A helical minibinder against the lipid A acyltransferase PagP

The target is PagP from Legionellaceae, an outer-membrane barrel enzyme that transfers a fatty acyl chain to lipid A. The site lies mostly across its strands, where aliphatic and aromatic side chains mix with a few polar ones, and extends into a neighboring loop.

Target sequence: MKRLISCLTIICALNRSAAAETTSSPCSRWISLLKPVCQRIHQTWTEGHDDMYFSGYAWHNRYTYRPEKIKSYNEAAWGGGLGKSLFDEKGNWHGLYAIAFLDSHRHIEPAVGYAYLKTASVNKDIKAGLGYSVLVTSRVDYDNVPFPGALPWVALFYKRTTVAATYIPGSAGAGNVLYILGKISL

Starting binder, 91 residues: NSSDDEEEEEKIRLAFRLGALGLILMDAKDDPEASPEEIRALRRLTRESMEELRKRVGDDPAGAAYRLLLIVVSAFIAESEAEEAAAEASN

The predicted pose of the binder on its target:
């Protein structure tokens, strides 16, 4: 109960800040519960720093896959992308991204999404973040029909450099893949 | 081996629970109506969940993702403690 109240209080505080810009038309058609998210996405796009994303590794969980299957999989999931991001007034991170990388079977997998990470300082130079991303992606196996998803993200930030990881949950022999991402803010 | 599969699934469940607790704890730091007792209870629950996951991960070489999560949640707990100490010093 109080956890939900805490989340609502944060949303209300953000809404009060955004209310000074109530003339923003891109978010006016969203329902009121989603308007603060829309405003933050709009802010990230318009005020955010430019990002370059690099990907080069997809780790299949060694305990849910047979070793011979892992040898057959492409774990060199190199790829790249562009995005926009910012740290908000509370120090939390918001990112918009468009990336493409090779999947386990060497097919190109595009993803476009928005990530939100709550942050805390590890020390004066490093921030740690945890949160999630919502995204739209497609796969050749599904005739490249776009579909939505949500994935957990964890990250470490050092100056303009970020190392992030996301995990695709699943069952034995399917899913349970860790993707490692690098990001440089320009 | 099906027993290894069940252990890995339990670690994944603990990781998602820990992540949720960490996010809730960080939300509470921005809530002016959250009592210090409530925040301490959240920290204790989060720390207990963190230690349970840490025990299950142990020295497993394949546990790097879990260890990254443990680092992040440790930082969240530390920031919550520091903010409480700062608030009490200003009284």
């Amino acid at each position: 109960m109080k956890r939900l109240i805490s989340c609502l209080t944060i949303i209300c505080a953000l809404n009060r800040s955004a209310a000074a810009e109530t003339t923003s038309s891109p978010c006016s058609r969203w329902i009121s519960l989603l308007k603060p998210v829309c405003q933050r996405i709009h802010q990230t796009w318009t005020e955010g720093h430019d990002d370059m994303y690099f990907s080069g590794y997809a780790w299949h969980n060694r305990y849910t896959y047979r070793p011979e299957k892992i040898k057959s999989y492409n774990e060199a999931a190199w790829g790249g992308g562009l995005g926009k991001s910012l740290f908000d007034e509370k120090g939390n991170w918001h990112g918009l991204y468009a990336i493409a990388f090779l999947d386990s079977h060497r097919h190109i997998e595009p993803a476009v999404g928005y990530a939100y990470l709550k942050t805390a300082s590890v020390n004066k130079d490093i921030k740690a973040g945890l949160g999630y991303s919502v995204l739209v992606t497609s796969r050749v196996d599904y005739d490249n029909v776009p579909f939505p998803g949500a994935l957990p993200w964890v990250a470490l930030f050092y100056k303009r450099t970020t190392v992030a990881a996301t995990y695709i949950p699943g069952s034995a022999g399917a899913g349970n893949v860790l993707y490692i991402l690098g990001k440089i803010s320009l | 081996n099906s027993s290894d599969d069940e252990e890995e699934e339990e670690k994944i469940r603990l990781a998602f629970r820990l992540g949720a607790l960490g996010l809730i704890l960080m939300d509470a730091k921005d809530d002016p109506e959250a009592s210090p007792e409530e925040i301490r209870a959240l920290r204790r629950l989060t720390r207990e969940s963190m230690e349970e996951l840490r025990k299950r991960v142990g020295d497993d070489p394949a546990g790097a993702a879990y260890r990254l999560l443990l680092i992040v949640v440790s930082a969240f707990i530390a920031e919550s403690e520091a903010e409480e100490a700062a608030a009490e010093a200003s009284n």

All structures and outcomes here come from computation, not from experiment.

The binder meets the target with two helices. Helix 1 runs from target N61 and Y63, past Y167 and P152, to K118. Helix 3 runs from target W59 and L178, over V154 and L130, to A120. Each round makes substitutions in the template, meaning the best design so far, and they carry forward only if the variant improves on it.

Round 1 tries L23S and L69V. Binder L23, in helix 1, rests against target K118, L130 and G131, and binder L69, in helix 3, also meets L130. The pair is predicted to make binding weaker, so the starting design remains the template. The variant cannot be placed reliably on the target. Shortening both leucines probably removes nonpolar cover from L130, though their separate effects are unknown.

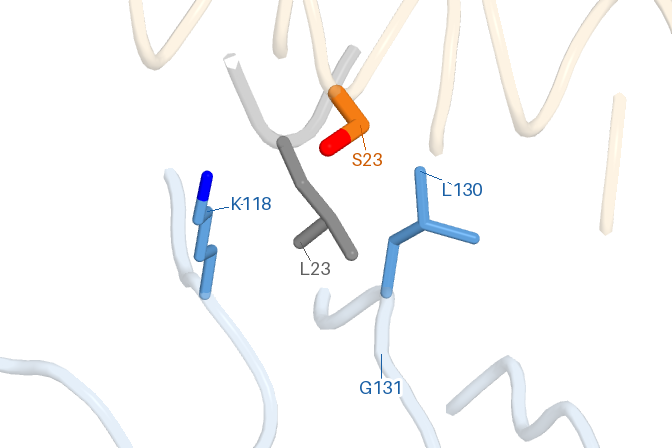
L23S beside target K118, L130 and G131, with the old side chain gray, the new one orange and the target's residues blue. The close-ups each come from a single predicted structure, whose polar contacts are dashed; a bond that most other predictions lack is treated as absent in the text.

Round 2 tries E8F and D60G. Binder E8, in helix 1, hydrogen-bonds to target N61 and lies against N61 and Y63, while D60, in a binder loop, only grazes Y63. This variant is a keeper, predicted to bind far better, and it becomes the template. The binder shifts its pose, with F8 against target W59 and N61 and G60 making no lasting contact. Binder F16, Y66 and L68 pick up target Y167, L178 and A155 respectively, while binder V72 loses L130. An aromatic ring beside a tryptophan is a plausible source of the gain, but glycine also removes a charge and frees the loop, so the credit stays with the pair.

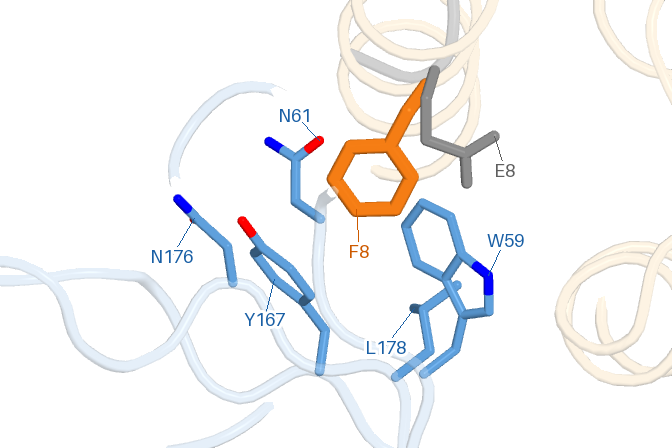
E8F among target W59, N61, Y167, N176 and L178, with the old binder laid onto the new pose.

Round 3 tries D27M. Binder D27, in helix 1, forms a salt bridge with target K118. Given D27M, the model expects diminished binding, and the template stays. Methionine still lies against K118, and binder D30 takes up a salt bridge with that lysine. Apparently neither makes up for losing the negative charge at position 27.

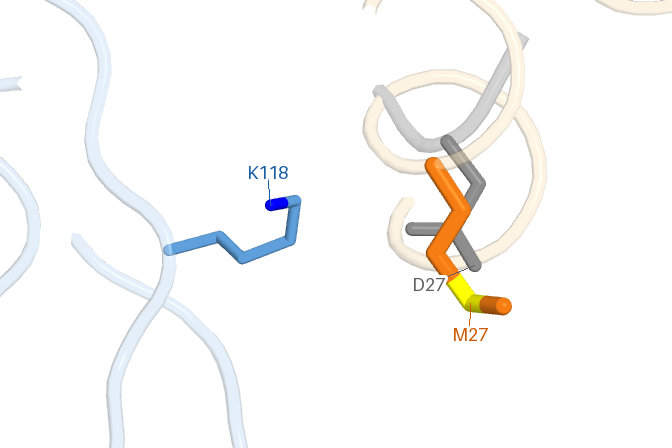
D27M next to target K118.

Round 4 tries D27A and L68F. Binder D27 pairs with target K118, and binder L68, in helix 3, sits on target V154, A155, L156, V163 and A164. The computed verdict is a large loss, and neither is kept. No trustworthy pose emerges. Alanine cannot form the salt bridge, and a rigid ring may fit poorly where the leucine sits, so either or both could be responsible.

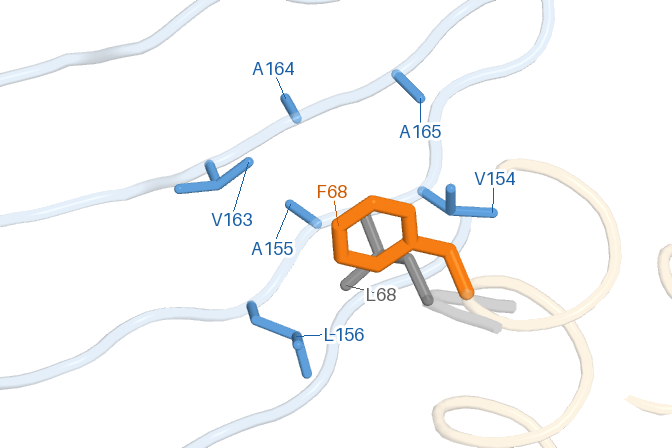
L68F with target V154, A155, L156, V163, A164 and A165.

Round 5 tries L69Y, I71F and V72R, all in helix 3. Binder L69 touches target L130, I71 touches target L156, and V72 lies over target A128, G129 and V154. According to the prediction, the trio makes the binder far worse at holding the target, and it is discarded. The variant's placement is too uncertain to read contacts from. Three larger side chains probably crowd the helix off the strands, and arginine also brings a charge to a nonpolar patch.

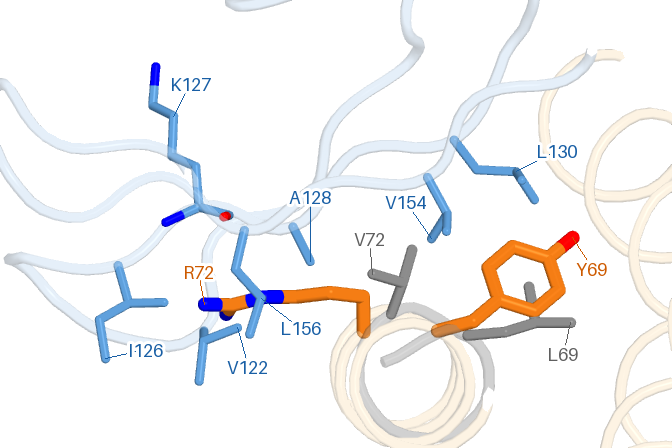
V72R and L69Y near target V122, A128, L130, V154 and L156, with the variant laid onto the earlier design's pose.

Round 6 tries F76Q. Binder F76, in helix 3, covers target K118, T119, A120 and L130. F76Q makes predicted binding much weaker, so phenylalanine stays. The model finds no dependable arrangement for the complex. Because this is a single substitution, the loss belongs to position 76, where a polar amide presumably cannot replace a broad hydrophobic ring.

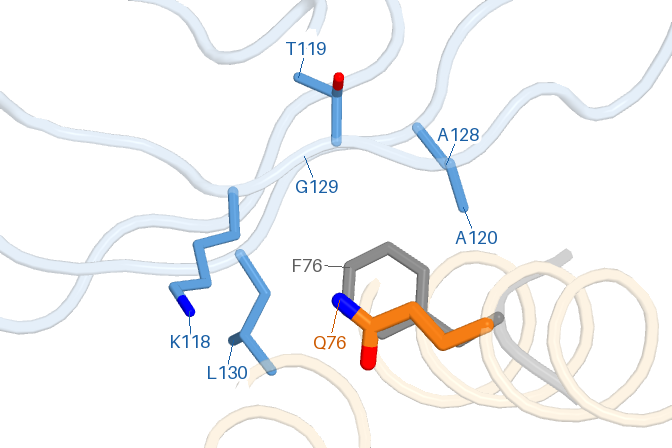
F76Q with target K118, T119, A120 and L130.

Round 7 tries L68M. The binder's leucine occupies the patch formed by target V154, A155, L156, V163 and A164. The L68M variant is expected to bind better and is kept as the new template. Methionine retains those contacts and adds target A165. Elsewhere, binder V72 regains target L130, and binder E79 loses its hydrogen bond to the backbone of target S121. A long, flexible, unbranched side chain seems to follow this surface better than leucine does.

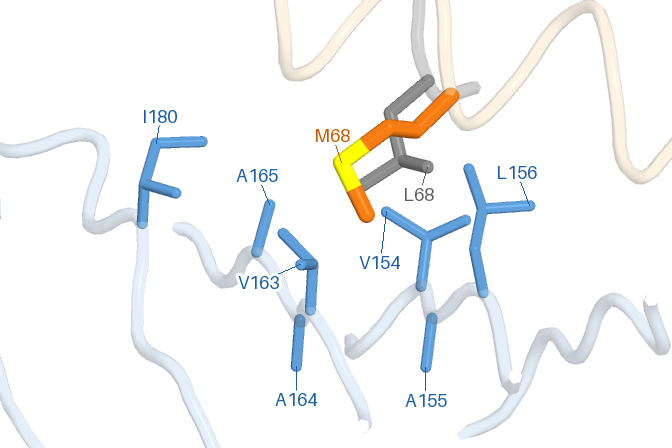
L68M with target V154, A155, L156, V163, A164 and A165.

Round 8 tries Y66R, L69D and E79K in helix 3. The original residues lie against target L178, L130 and A120 respectively. Given these substitutions, the model expects greatly diminished binding, and none carries forward. R66 has no stable contact, D69 only brushes target L130 and V154, and K79 still meets A120. Binder F8, F16 and M68 also lose target N176, P152 and A165 respectively. Placing charges against the target's leucines is a likely cost, although the charge reversal at 79 may contribute.

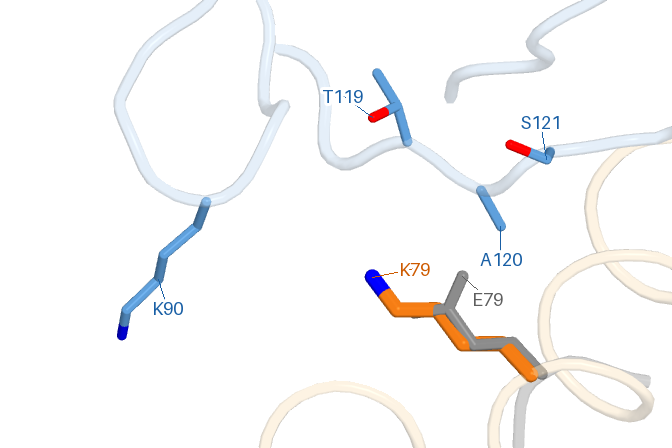
E79K near target K90, T119, A120 and S121.

Round 9 tries M68V. Binder M68 spans target V154 to L156 and V163 to A165. The modelled verdict is a large loss, and methionine stays. Valine reaches only V154. The pose shifts, with binder I71 leaving target L156 and binder M26 settling against target K118. Valine is hydrophobic too, so the predicted order of methionine, then leucine, then valine suggests that reach matters here.

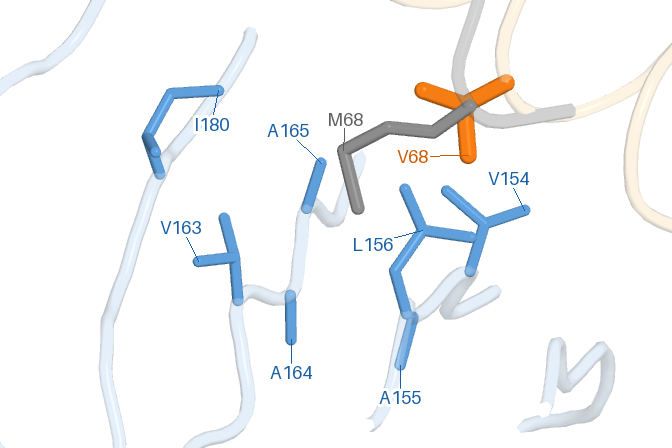
M68V with target V154, A155, L156, V163, A164 and A165.

Round 10 tries N1D and I12Y. N1, at the binder's tip, has no regular contact, and I12, in helix 1, rests on target Y167. According to the prediction, the pair leaves the binder much worse at holding the target, and the template is unchanged. D1 remains unengaged, Y12 only skims target Y167 and P169, and binder F16 loses target P152. The contacts point to tyrosine being too bulky for this spot, though it is not tested alone.

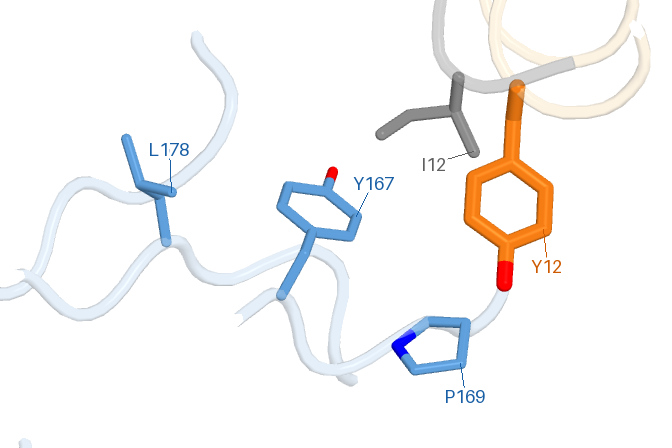
I12Y near target Y167, P169 and L178.

Round 11 tries S2D, I12E and M26D in helix 1. Binder S2 has no persistent partner, I12 rests on target Y167, and M26 lightly touches target K118 and T119. Together they make predicted binding weaker and are dropped. D2 stays free, E12 hydrogen-bonds to Y167, and D26 lies against K118 and forms a salt bridge with it. Meanwhile binder M68, L69 and V72 lose target A165, L130 and G129 respectively. The new polar bonds look attractive, but they apparently do not pay for the lost nonpolar packing.

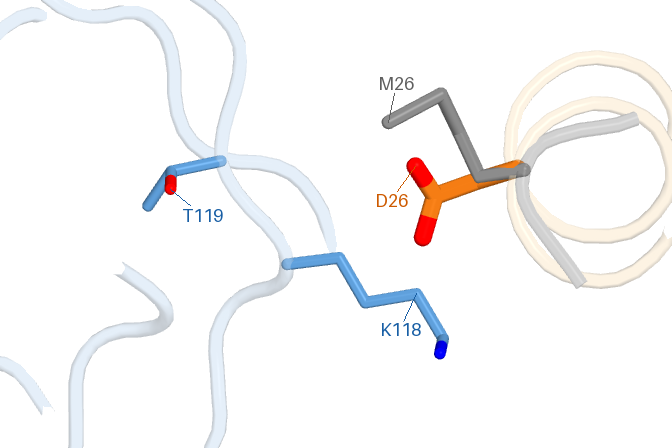
M26D beside target K118 and T119.

Round 12 tries I71V. Binder I71, in helix 3, leans on target L156. The I71V variant shows no real gain or loss in predicted binding, so the template keeps isoleucine. Valine also reaches L156, which suggests that the extra carbon contributes little.

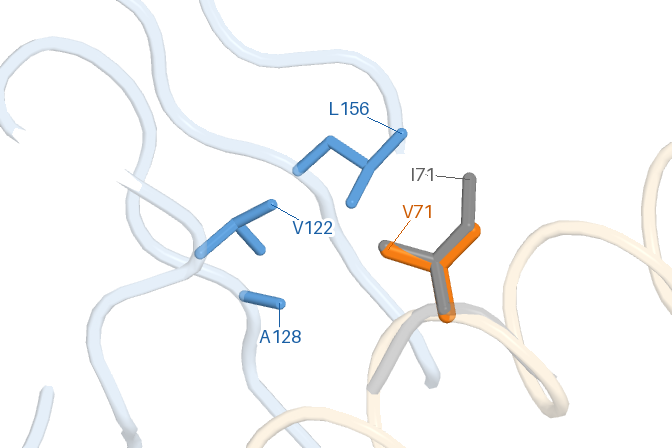
I71V near target V122, A128 and L156.

Round 13 tries I12T, replacing the binder isoleucine that sits on target Y167. Given I12T, binding is expected to diminish, and isoleucine stays. Threonine holds no consistent contact, and binder F16 and M68 lose target P152 and A165 respectively. Read alongside the tyrosine and glutamate variants, this suggests that position 12 suits a medium-sized nonpolar side chain.

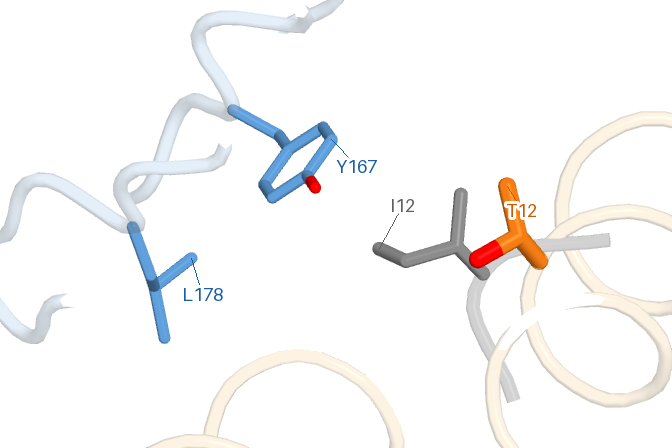
I12T beside target Y167 and L178.

Round 14 tries A64K. Binder A64, in helix 3, is just within reach of target I180. The computed verdict is a loss, and alanine stays. Lysine finds no steady partner on the target, and so small a change in contacts does not explain the result.

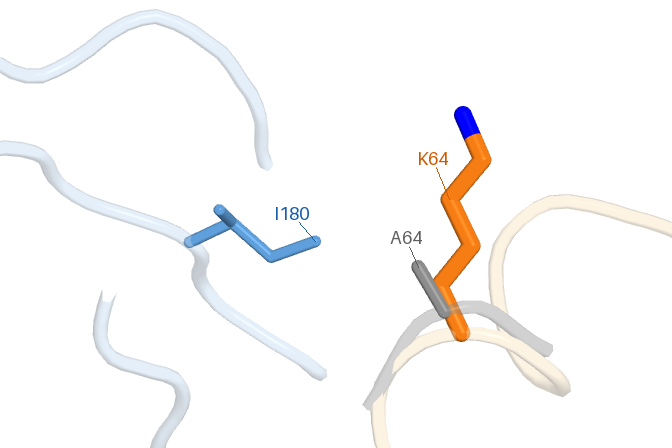
A64K near target I180.

Round 15 tries D4A, I39V and V72A. Binder D4, in helix 1, and I39, in helix 2, make no sustained contact, while V72 lies on target A128, G129, L130 and V154. According to the prediction, the three make the binder better at holding the target, and all enter the template. A4 now rests against target Y63, V39 remains out of contact, and A72 only grazes the valine's former partners. Binder I71 gains target V122, and binder D30 loses a salt bridge with target K90. The gain may come from the new Y63 contact or from a smaller residue letting helix 3 settle, but no variant separates these possibilities.

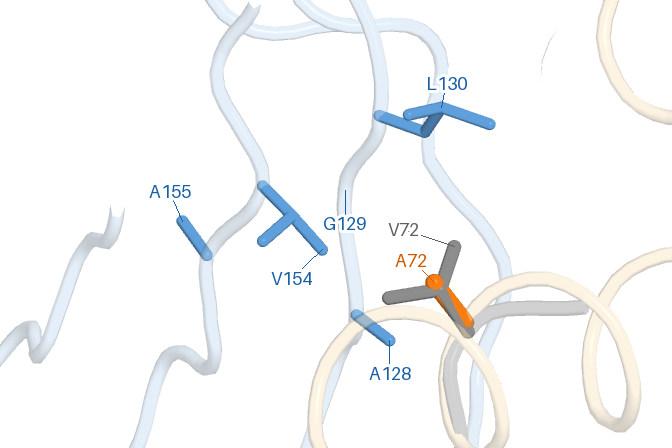
V72A with target A128, G129, L130, V154 and A155.

The best design overall is the round 15 variant, which carries D4A, E8F, I39V, D60G, L68M and V72A. It is predicted to bind far better than the starting design, and its interface is modelled with confidence.

Final binder: NSSADEEFEEKIRLAFRLGALGLILMDAKDDPEASPEEVRALRRLTRESMEELRKRVGDGPAGAAYRMLLIAVSAFIAESEAEEAAAEASN

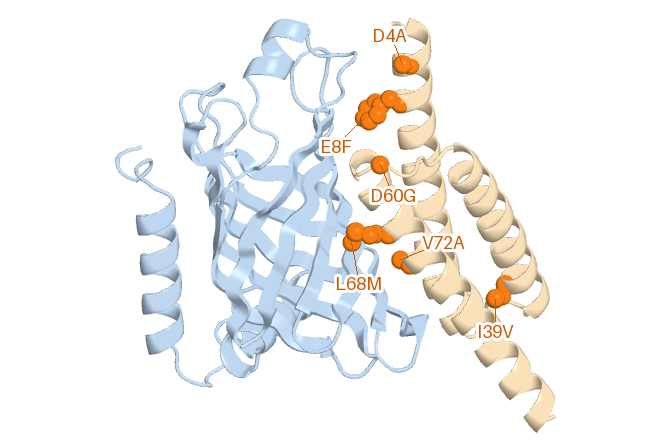
The whole final complex, with the target pale blue, the binder pale orange and the side chains that differ from the start as orange spheres.

Against this target, the predictions favor a largely hydrophobic two-helix face with a well-placed charge. On binder helix 1, they favor a medium aliphatic residue at 12 against target Y167 and an acid at 27 for target K118. Phenylalanine at 8, which ends up among target W59, N61, Y167 and N176, is favored together with glycine at loop position 60. Binder F16 and L23 extend the nonpolar face over target P152 and L130.

On binder helix 3, the clearest preferences are a long, flexible hydrophobic residue at 68, reaching from target V154 to A165, and phenylalanine at 76 over target K118, T119, A120 and L130. Position 71 accepts isoleucine or valine. Leucine at 69 and alanine at 72, like alanine at 4, have support only from combined substitutions. The predictions disfavor a short side chain at 68, polar replacements at 12 or 76, loss of the acid at 27, and lysine at 64. They also disfavor loading the contact face of helix 3 with several bulky or charged residues, or trading nonpolar packing for new polar bonds.